Antibody substitutions against the DolP BON domain

The target is a BON domain of the outer membrane lipoprotein DolP from Haemophilus influenzae.

Target sequence, whose residues carry no prefix: KDSWLTTQVKSKMFVDGRVKATDVKVISENGEVFLLGNVTQSQANAAADIASKISGVKKVIKVFKYLD

Starting antibody Fv, with heavy (H:) and light (L:) chains each numbered sequentially: VH: QITLKESGPTLVKPTQTLTLTCTFSGFSISTPGVVASWIRQPPGKALEWLALIDWDDDKYNNPSLKSRLTVTKDTSKNQVVLTMTNMDPVDTATYYCARMDTESYSDYWGQGTLVTVSS VL: DIQMTQSPSSLSTSVGDRVTITCRASQGIDYTVAWYQQKPGKAPKLLIYETDNLASGVASRFSGSGSGTDFTFTISSLQPEDVATYFCQQRLNGLRTFGQGTKLEIK

Modelled complex:
Amino acid sequence: KDSWLTTQVKSKMFVDGRVKATDVKVISENGEVFLLGNVTQSQANAAADIASKISGVKKVIKVFKYLD
Amino acid sequence: QITLKESGPTLVKPTQTLTLTCTFSGFSISTPGVVASWIRQPPGKALEWLALIDWDDDKYNNPSLKSRLTVTKDTSKNQVVLTMTNMDPVDTATYYCARMDTESYSDYWGQGTLVTVSS
Amino acid sequence: DIQMTQSPSSLSTSVGDRVTITCRASQGIDYTVAWYQQKPGKAPKLLIYETDNLASGVASRFSGSGSGTDFTFTISSLQPEDVATYFCQQRLNGLRTFGQGTKLEIK
Repeated sequence: KDSWLTTQVKSKMFVDGRVKATDVKVISENGEVFLLGNVTQSQANAAADIASKISGVKKVIKVFKYLD
Repeated sequence: QITLKESGPTLVKPTQTLTLTCTFSGFSISTPGVVASWIRQPPGKALEWLALIDWDDDKYNNPSLKSRLTVTKDTSKNQVVLTMTNMDPVDTATYYCARMDTESYSDYWGQGTLVTVSS
Repeated sequence: DIQMTQSPSSLSTSVGDRVTITCRASQGIDYTVAWYQQKPGKAPKLLIYETDNLASGVASRFSGSGSGTDFTFTISSLQPEDVATYFCQQRLNGLRTFGQGTKLEIK
């Protein structure tokens, strides 16, 4: 189920620390990961980088509102 | 019910290699989102983080100790293993393993095991 | 390597008092501070993560604040069961560094 990818993305962000995991909503469907939230461009790029490296992720879609 | 238990030698001679094992119960170390860590605490002193390893086998080591530390998993035994080379009396400490709850509820720690390094 | 300097190193105060403990990072760590409580003979317990979020089951009298390099942990009204040593921890880039700890006692 898609909850496994969501858990993995959130967990990797929490460990990494470059972006606050609680500031990013993660929605996963059919191997596509949607990243939502109000973050800086640097934080968005970190989140996308983290998500893209997780096994089972086919595509990362950034749906952020940028603070900078 | 999640529990973690550290096991291994309690006495090690200087220069020897320490191997400690953390056994998880109630949860699989292969479950997506599981992150395991090793932390030590010399008697009466501050906590010192050693290393972590996640379900995906990504690893992070304390840079001040990085050449001495190896963390691995044995998924068939549901264990995480810490290896630390070239032990010295200053490495005498209680060693803890811990599981990080990445959804920020609470962490889970073992009871710790005291490792004494002396001649 | 990021270092965390915690102050004070010890504190003695009365039940009901407001307690404040600070941590300063040697470089910017954004929001990546956690606070742990450790009672004698026990493993540490996570209280606060990502600067100001309460861990599950943690009493509301505990709180955290700060950003960048300067972080504060507060107990709004000290209770007898809060006697412990408190540690901050930075968590940037997958690495972790604890502060030296603050031993909290009741007068």

All structures and binding effects described here are computed predictions, not measurements.

What happens when H:G33S, L:R91D and L:N93L are made together? Predicted binding is weaker, so the starting design remains the parent sequence. L:L93 keeps the backbone hydrogen bond to target D16 and adds packing against V15 and D16, but L:D91 gives up the arginine's contact with F14. H:P32 also leaves W4 and Q8. A negative charge near D16 may be unwelcome, though no single substitution can be blamed.

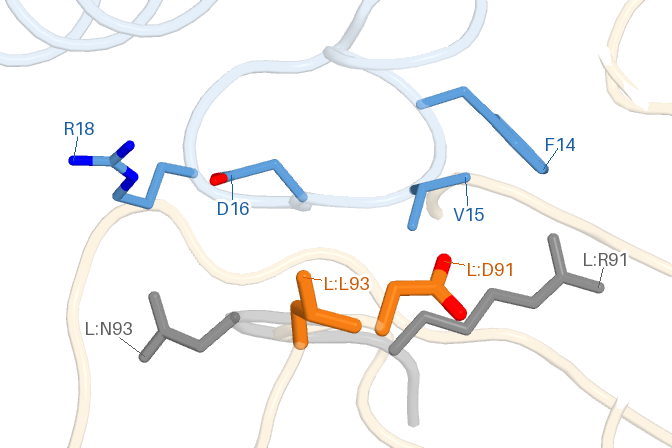
L:N93L and L:R91D beside target F14, V15, D16 and R18, with old side chains gray, new ones orange and target residues blue. Here and below, any dashes link polar atoms that lie close in one sampled model; the description keeps to bonds found in a majority of the models.

How does H:M100L fare? Predicted binding is about the same, and the candidate is set aside. Leucine rests against target F14 as methionine does, suggesting that either nonpolar side chain suits this aromatic ring.

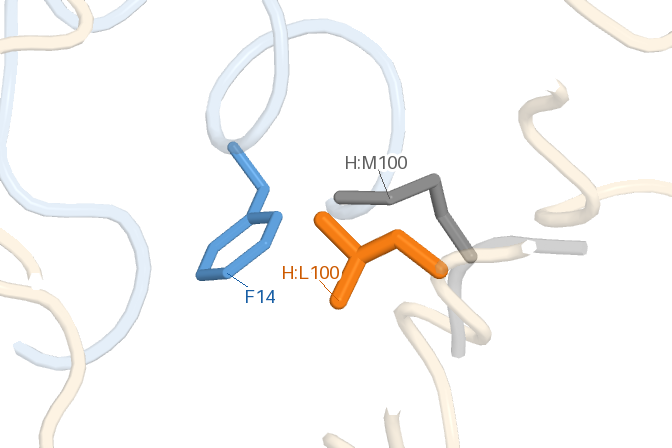
H:M100L next to target F14.

What does H:S104W do, further along CDR-H3? It probably weakens predicted binding, and serine stays. Neither residue holds a lasting contact with the target, so any effect seems indirect. Although the light chain gains contacts, H:V35 and H:L52 come away from V15, perhaps as the interface adjusts to the bulky ring.

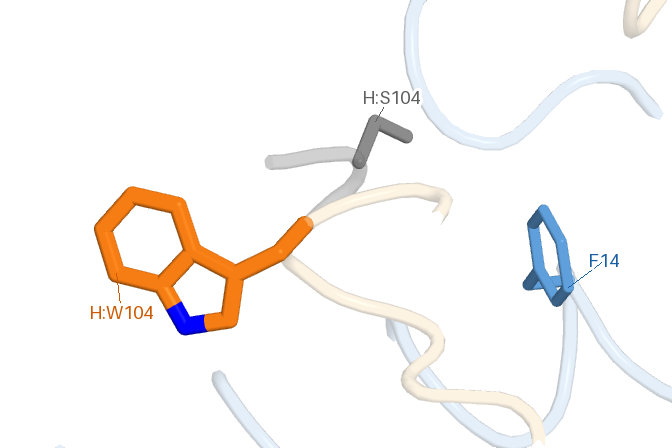
H:S104W shown with target F14.

And what of a tryptophan in CDR-L2, L:E50W? The predicted stability of the complex hardly changes, so glutamate is retained. L:E50 hydrogen-bonds to T22 and the backbone of A21. Tryptophan loses those bonds but still touches F14 and K20 and also reaches G17 and V19. The wider packing plausibly offsets the lost polar contacts.

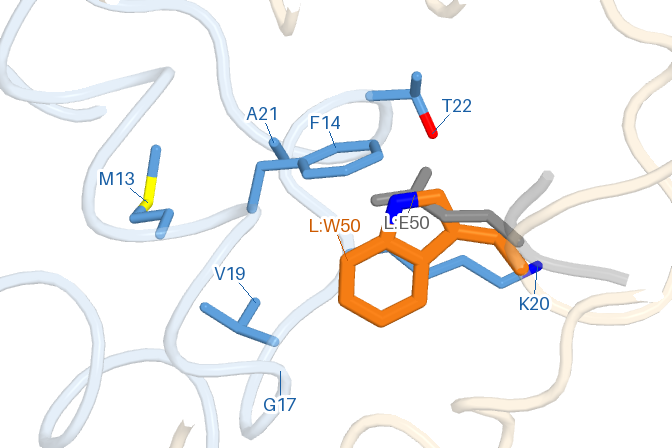
L:E50W among target F14, G17, V19, K20, A21 and T22.

What follows from L:N53L, in the same loop? Predicted binding is probably weaker, and the parent sequence stands. Asparagine grazes K20 and T22, whereas leucine finds no steady partner, and the heavy chain loses some packing against Q8 and V15. This polar edge may prefer a polar side chain.

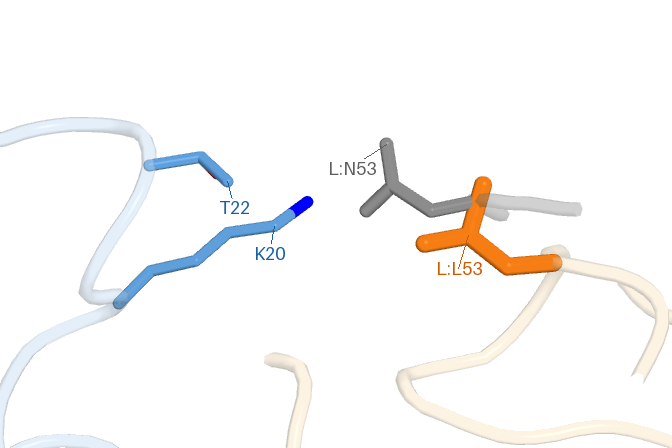
L:N53L with target K20 and T22.

How does the complex respond to H:E103I, L:R91V and L:R96I? The combination is predicted to destabilize it greatly and is dropped. The antibody adopts a different pose, with all the new side chains against W4 and H:I103 also against T7 and Q8. In the parent sequence, L:R91 lies against F14, while L:R96 touches V15 and hydrogen-bonds to its backbone. Losing these anchors may release the original pose, but the individual effects cannot be separated here.

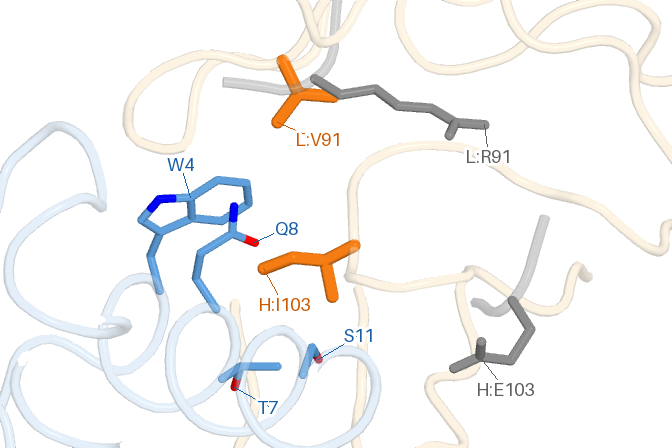
H:E103I and L:R91V with target W4, T7, Q8 and S11, the old binder overlaid on the new pose.

What would you expect from H:E103R, L:Y31F and L:R91S? Predicted binding is stronger, and this candidate becomes the parent sequence. H:R103 reaches T7, where glutamate has no steady contact. L:F31 lacks the tyrosine's hydrogen bonds to the backbone of G17, V19 and K20, but lies along the whole target loop from G17 to K20. L:S91 gives up the contact with F14, so that arginine is evidently dispensable in this setting. The added packing may explain the gain, which belongs to the group as a whole.

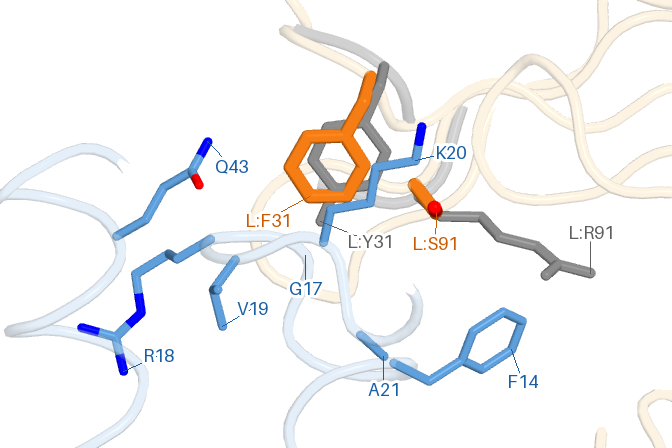
L:Y31F and L:R91S with target F14, G17 through A21, and Q43.

Where do H:S104T, L:T32A, L:V33L and L:L92Y take this design? They are predicted to stabilize the complex, and all are carried forward. Where L:L92 only brushes D16 and G17, the tyrosine settles against R18, and aromatic rings generally pair well with arginine. L:A32 preserves the contact with G17, while H:T104 and L:L33, like their predecessors, have no steady hold on the target. L:D30 also gains a hydrogen bond to Q43. The tyrosine is an appealing explanation, but it is never tested alone.

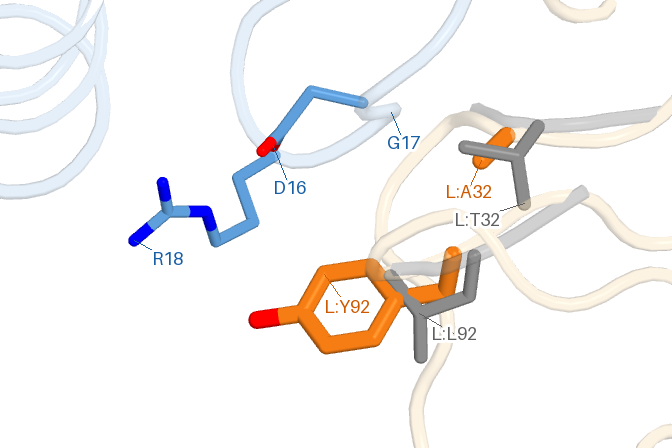
L:L92Y and L:T32A near target D16, G17 and R18.

What if CDR-H3 receives H:M100L, H:Y105V and H:S106D? Predicted binding stays roughly level, and none is kept. Leucine meets F14 more fully than methionine does in this parent sequence, valine maintains the tyrosine's contact with F14, and H:D106 stays clear of the target. A new hydrogen bond from L:N93 to R18 comes with lost heavy-chain packing at W4, Q8 and V15, so gains and losses may cancel.

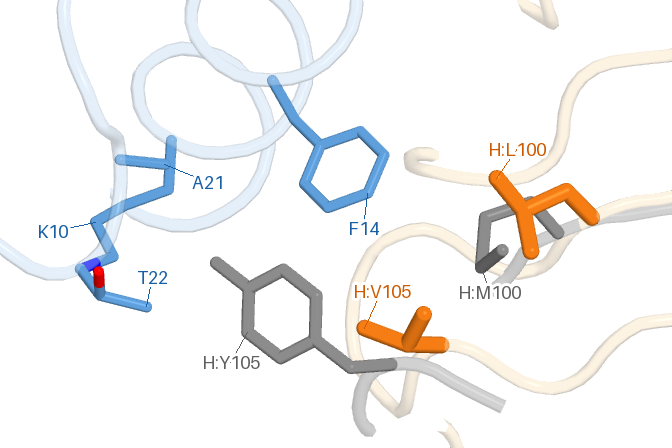
H:Y105V and H:M100L with target K10, F14, A21 and T22.

What does a larger ring do in CDR-L1, with L:F31W? It is predicted to destabilize the complex, so phenylalanine stays. Of the stretch from G17 to K20 that phenylalanine covers, tryptophan retains only K20. The heavy chain also loses contacts with W4, Q8 and V15, suggesting that the larger ring fits poorly and shifts the antibody.

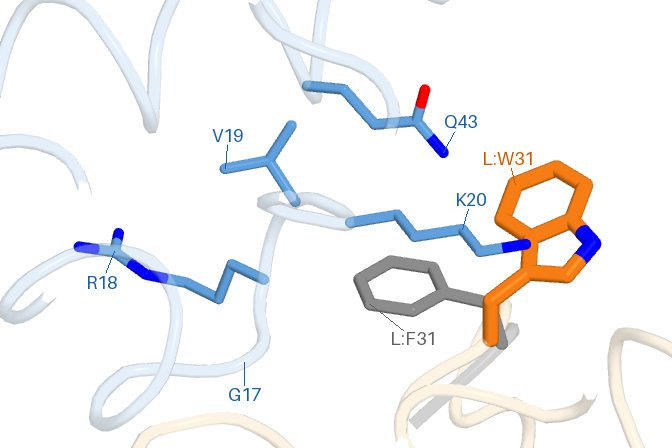
L:F31W beside target G17, R18, V19, K20 and Q43.

How does L:R96L behave on its own? Predicted binding is far weaker, and the candidate is discarded. Arginine lies against V15 and donates a hydrogen bond to its backbone, which a leucine side chain cannot do. No reliable bound arrangement emerges, leaving no new contacts to inspect. Together with the earlier candidate containing L:R96I, this suggests that the arginine helps fix the pose.

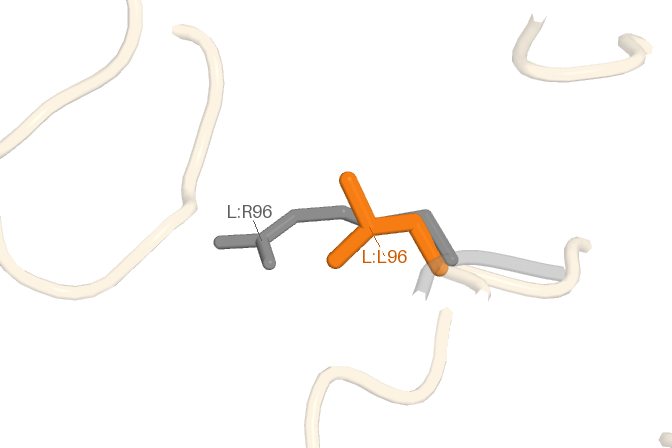
L:R96L with the old binder overlaid on the new pose and no target residue near enough to draw.

What comes of H:P32L, H:G33Q and H:W55S together? There is little change in predicted binding, and the parent sequence is retained. Leucine adds T7 to the proline's contacts with W4 and Q8, while glutamine, like glycine, only skims T7 and S11. Serine loses the tryptophan's hydrogen bond to Q8 and its packing along Q8, S11 and K12. New hydrogen bonds, including H:D56 to Q8 and H:R103 to T7, may compensate.

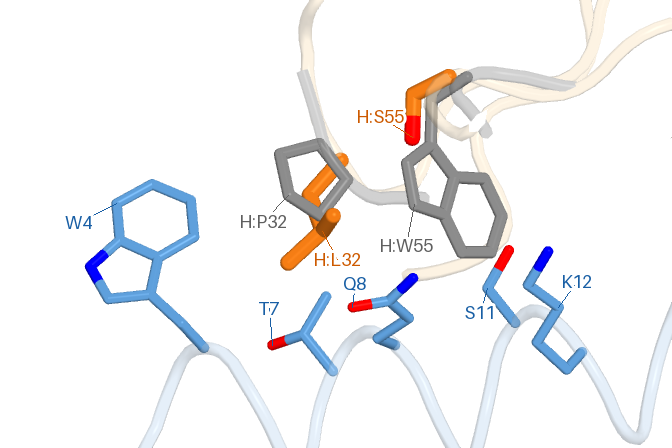
H:P32L and H:W55S with target W4, T7, Q8, S11 and K12.

What if that CDR-H2 side chain is removed altogether, by H:W55G? Predicted binding is slightly stronger, and glycine enters the parent sequence. Only a faint touch on Q8 remains of the tryptophan's contacts, but H:D56 again hydrogen-bonds to Q8, H:P32 reaches T7 and H:Y105 reaches T22. With either serine or glycine here, the neighboring aspartate appears able to take over at Q8, so the ring may contribute less than its contacts suggest.

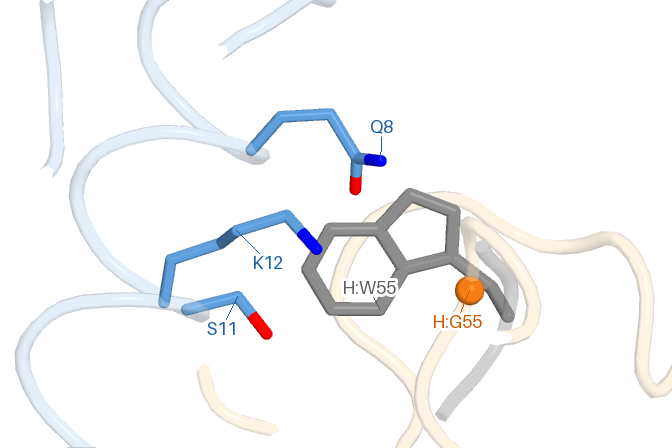
H:W55G near target Q8, S11 and K12.

What is the effect of exchanging a hydroxyl for a methyl group, with H:T102V? The complex is predicted to be about as stable, and threonine remains. Valine loses the hydrogen bond to S11, keeps the packing against S11 and F14, and adds K10. The shared branched shape may matter more than the hydrogen bond.

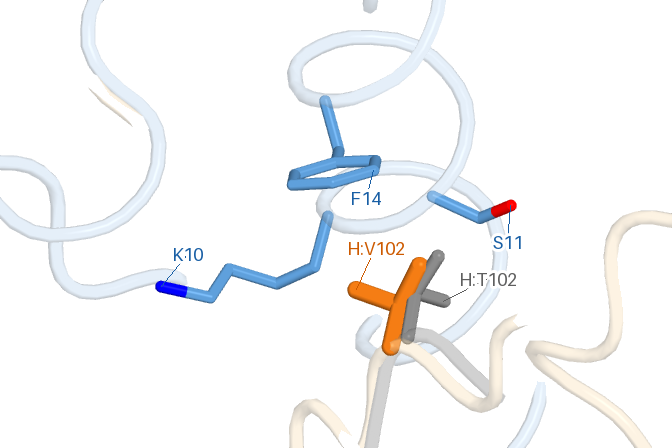
H:T102V beside target K10, S11 and F14.

How about H:Y105L? Predicted binding is essentially unchanged, so tyrosine stays. Leucine still meets F14 but no longer T22, and H:M100 slips away from F14. As with the earlier valine, an aliphatic side chain seems adequate here.

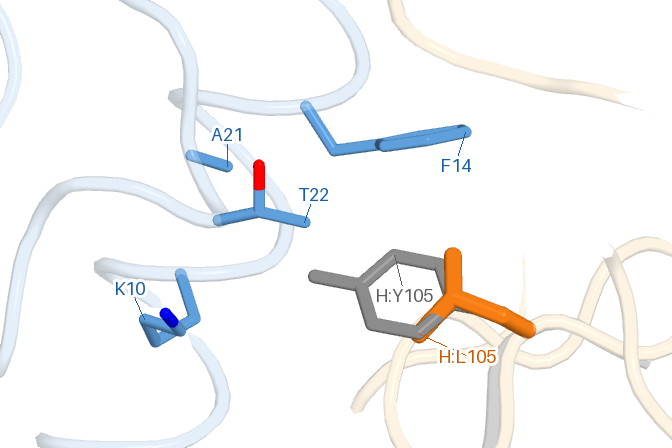
H:Y105L with target K10, F14, A21 and T22.

What does a smaller side chain do in CDR-L1, with L:F31V? It leaves predicted binding about the same and is not adopted. Valine touches only K20, whereas phenylalanine spans G17 to K20 and reaches Q43. The contacts do not explain why this costs so little. Tryptophan also retains only K20, so its penalty more likely comes from bulk than from lost loop coverage.

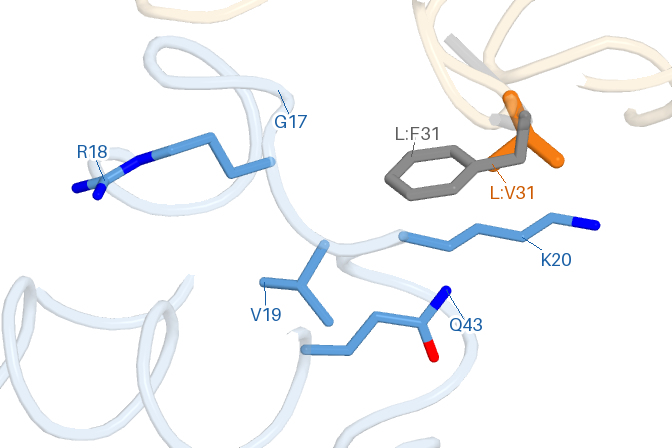
L:F31V beside target G17, R18, V19, K20 and Q43.

The best design overall carries H:W55G, H:E103R, H:S104T, L:Y31F, L:T32A, L:V33L, L:R91S and L:L92Y, and its predicted binding is far stronger than that of the starting antibody.

Final sequence: VH: QITLKESGPTLVKPTQTLTLTCTFSGFSISTPGVVASWIRQPPGKALEWLALIDGDDDKYNNPSLKSRLTVTKDTSKNQVVLTMTNMDPVDTATYYCARMDTRTYSDYWGQGTLVTVSS VL: DIQMTQSPSSLSTSVGDRVTITCRASQGIDFALAWYQQKPGKAPKLLIYETDNLASGVASRFSGSGSGTDFTFTISSLQPEDVATYFCQQSYNGLRTFGQGTKLEIK

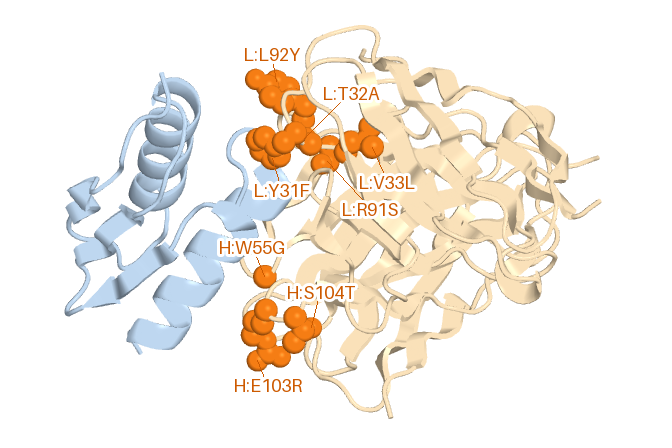
The final complex, with the target pale blue, the binder pale orange and side chains that differ from the start as orange spheres.

What, then, does this target want from a binder? The predictions favor nonpolar packing around F14 and V15, held in place by polar contacts. The clearest preference is for arginine at L:96, bonded to the backbone of V15, with H:V35, H:L52 and H:Y60 also surrounding that residue. Around F14 there is more freedom: methionine or leucine serves at H:100, threonine or valine at H:102, and tyrosine or leucine at H:105. The modelled interface also pairs K12 with H:D54, H:D56 and H:D58, and K20 with L:D52, although no candidate replaces these aspartates.

Along the target loop from G17 to K20, the predictions favor phenylalanine or valine at L:31. Tyrosine at L:92 against R18, small residues at L:32 and L:91, and arginine at H:103 against T7 are supported only as parts of combinations. Glycine at H:55 offers a slight predicted advantage. The predictions argue most strongly against an aliphatic replacement for L:R96, plainly against tryptophan at L:31, and tentatively against tryptophan at H:104 or leucine at L:53.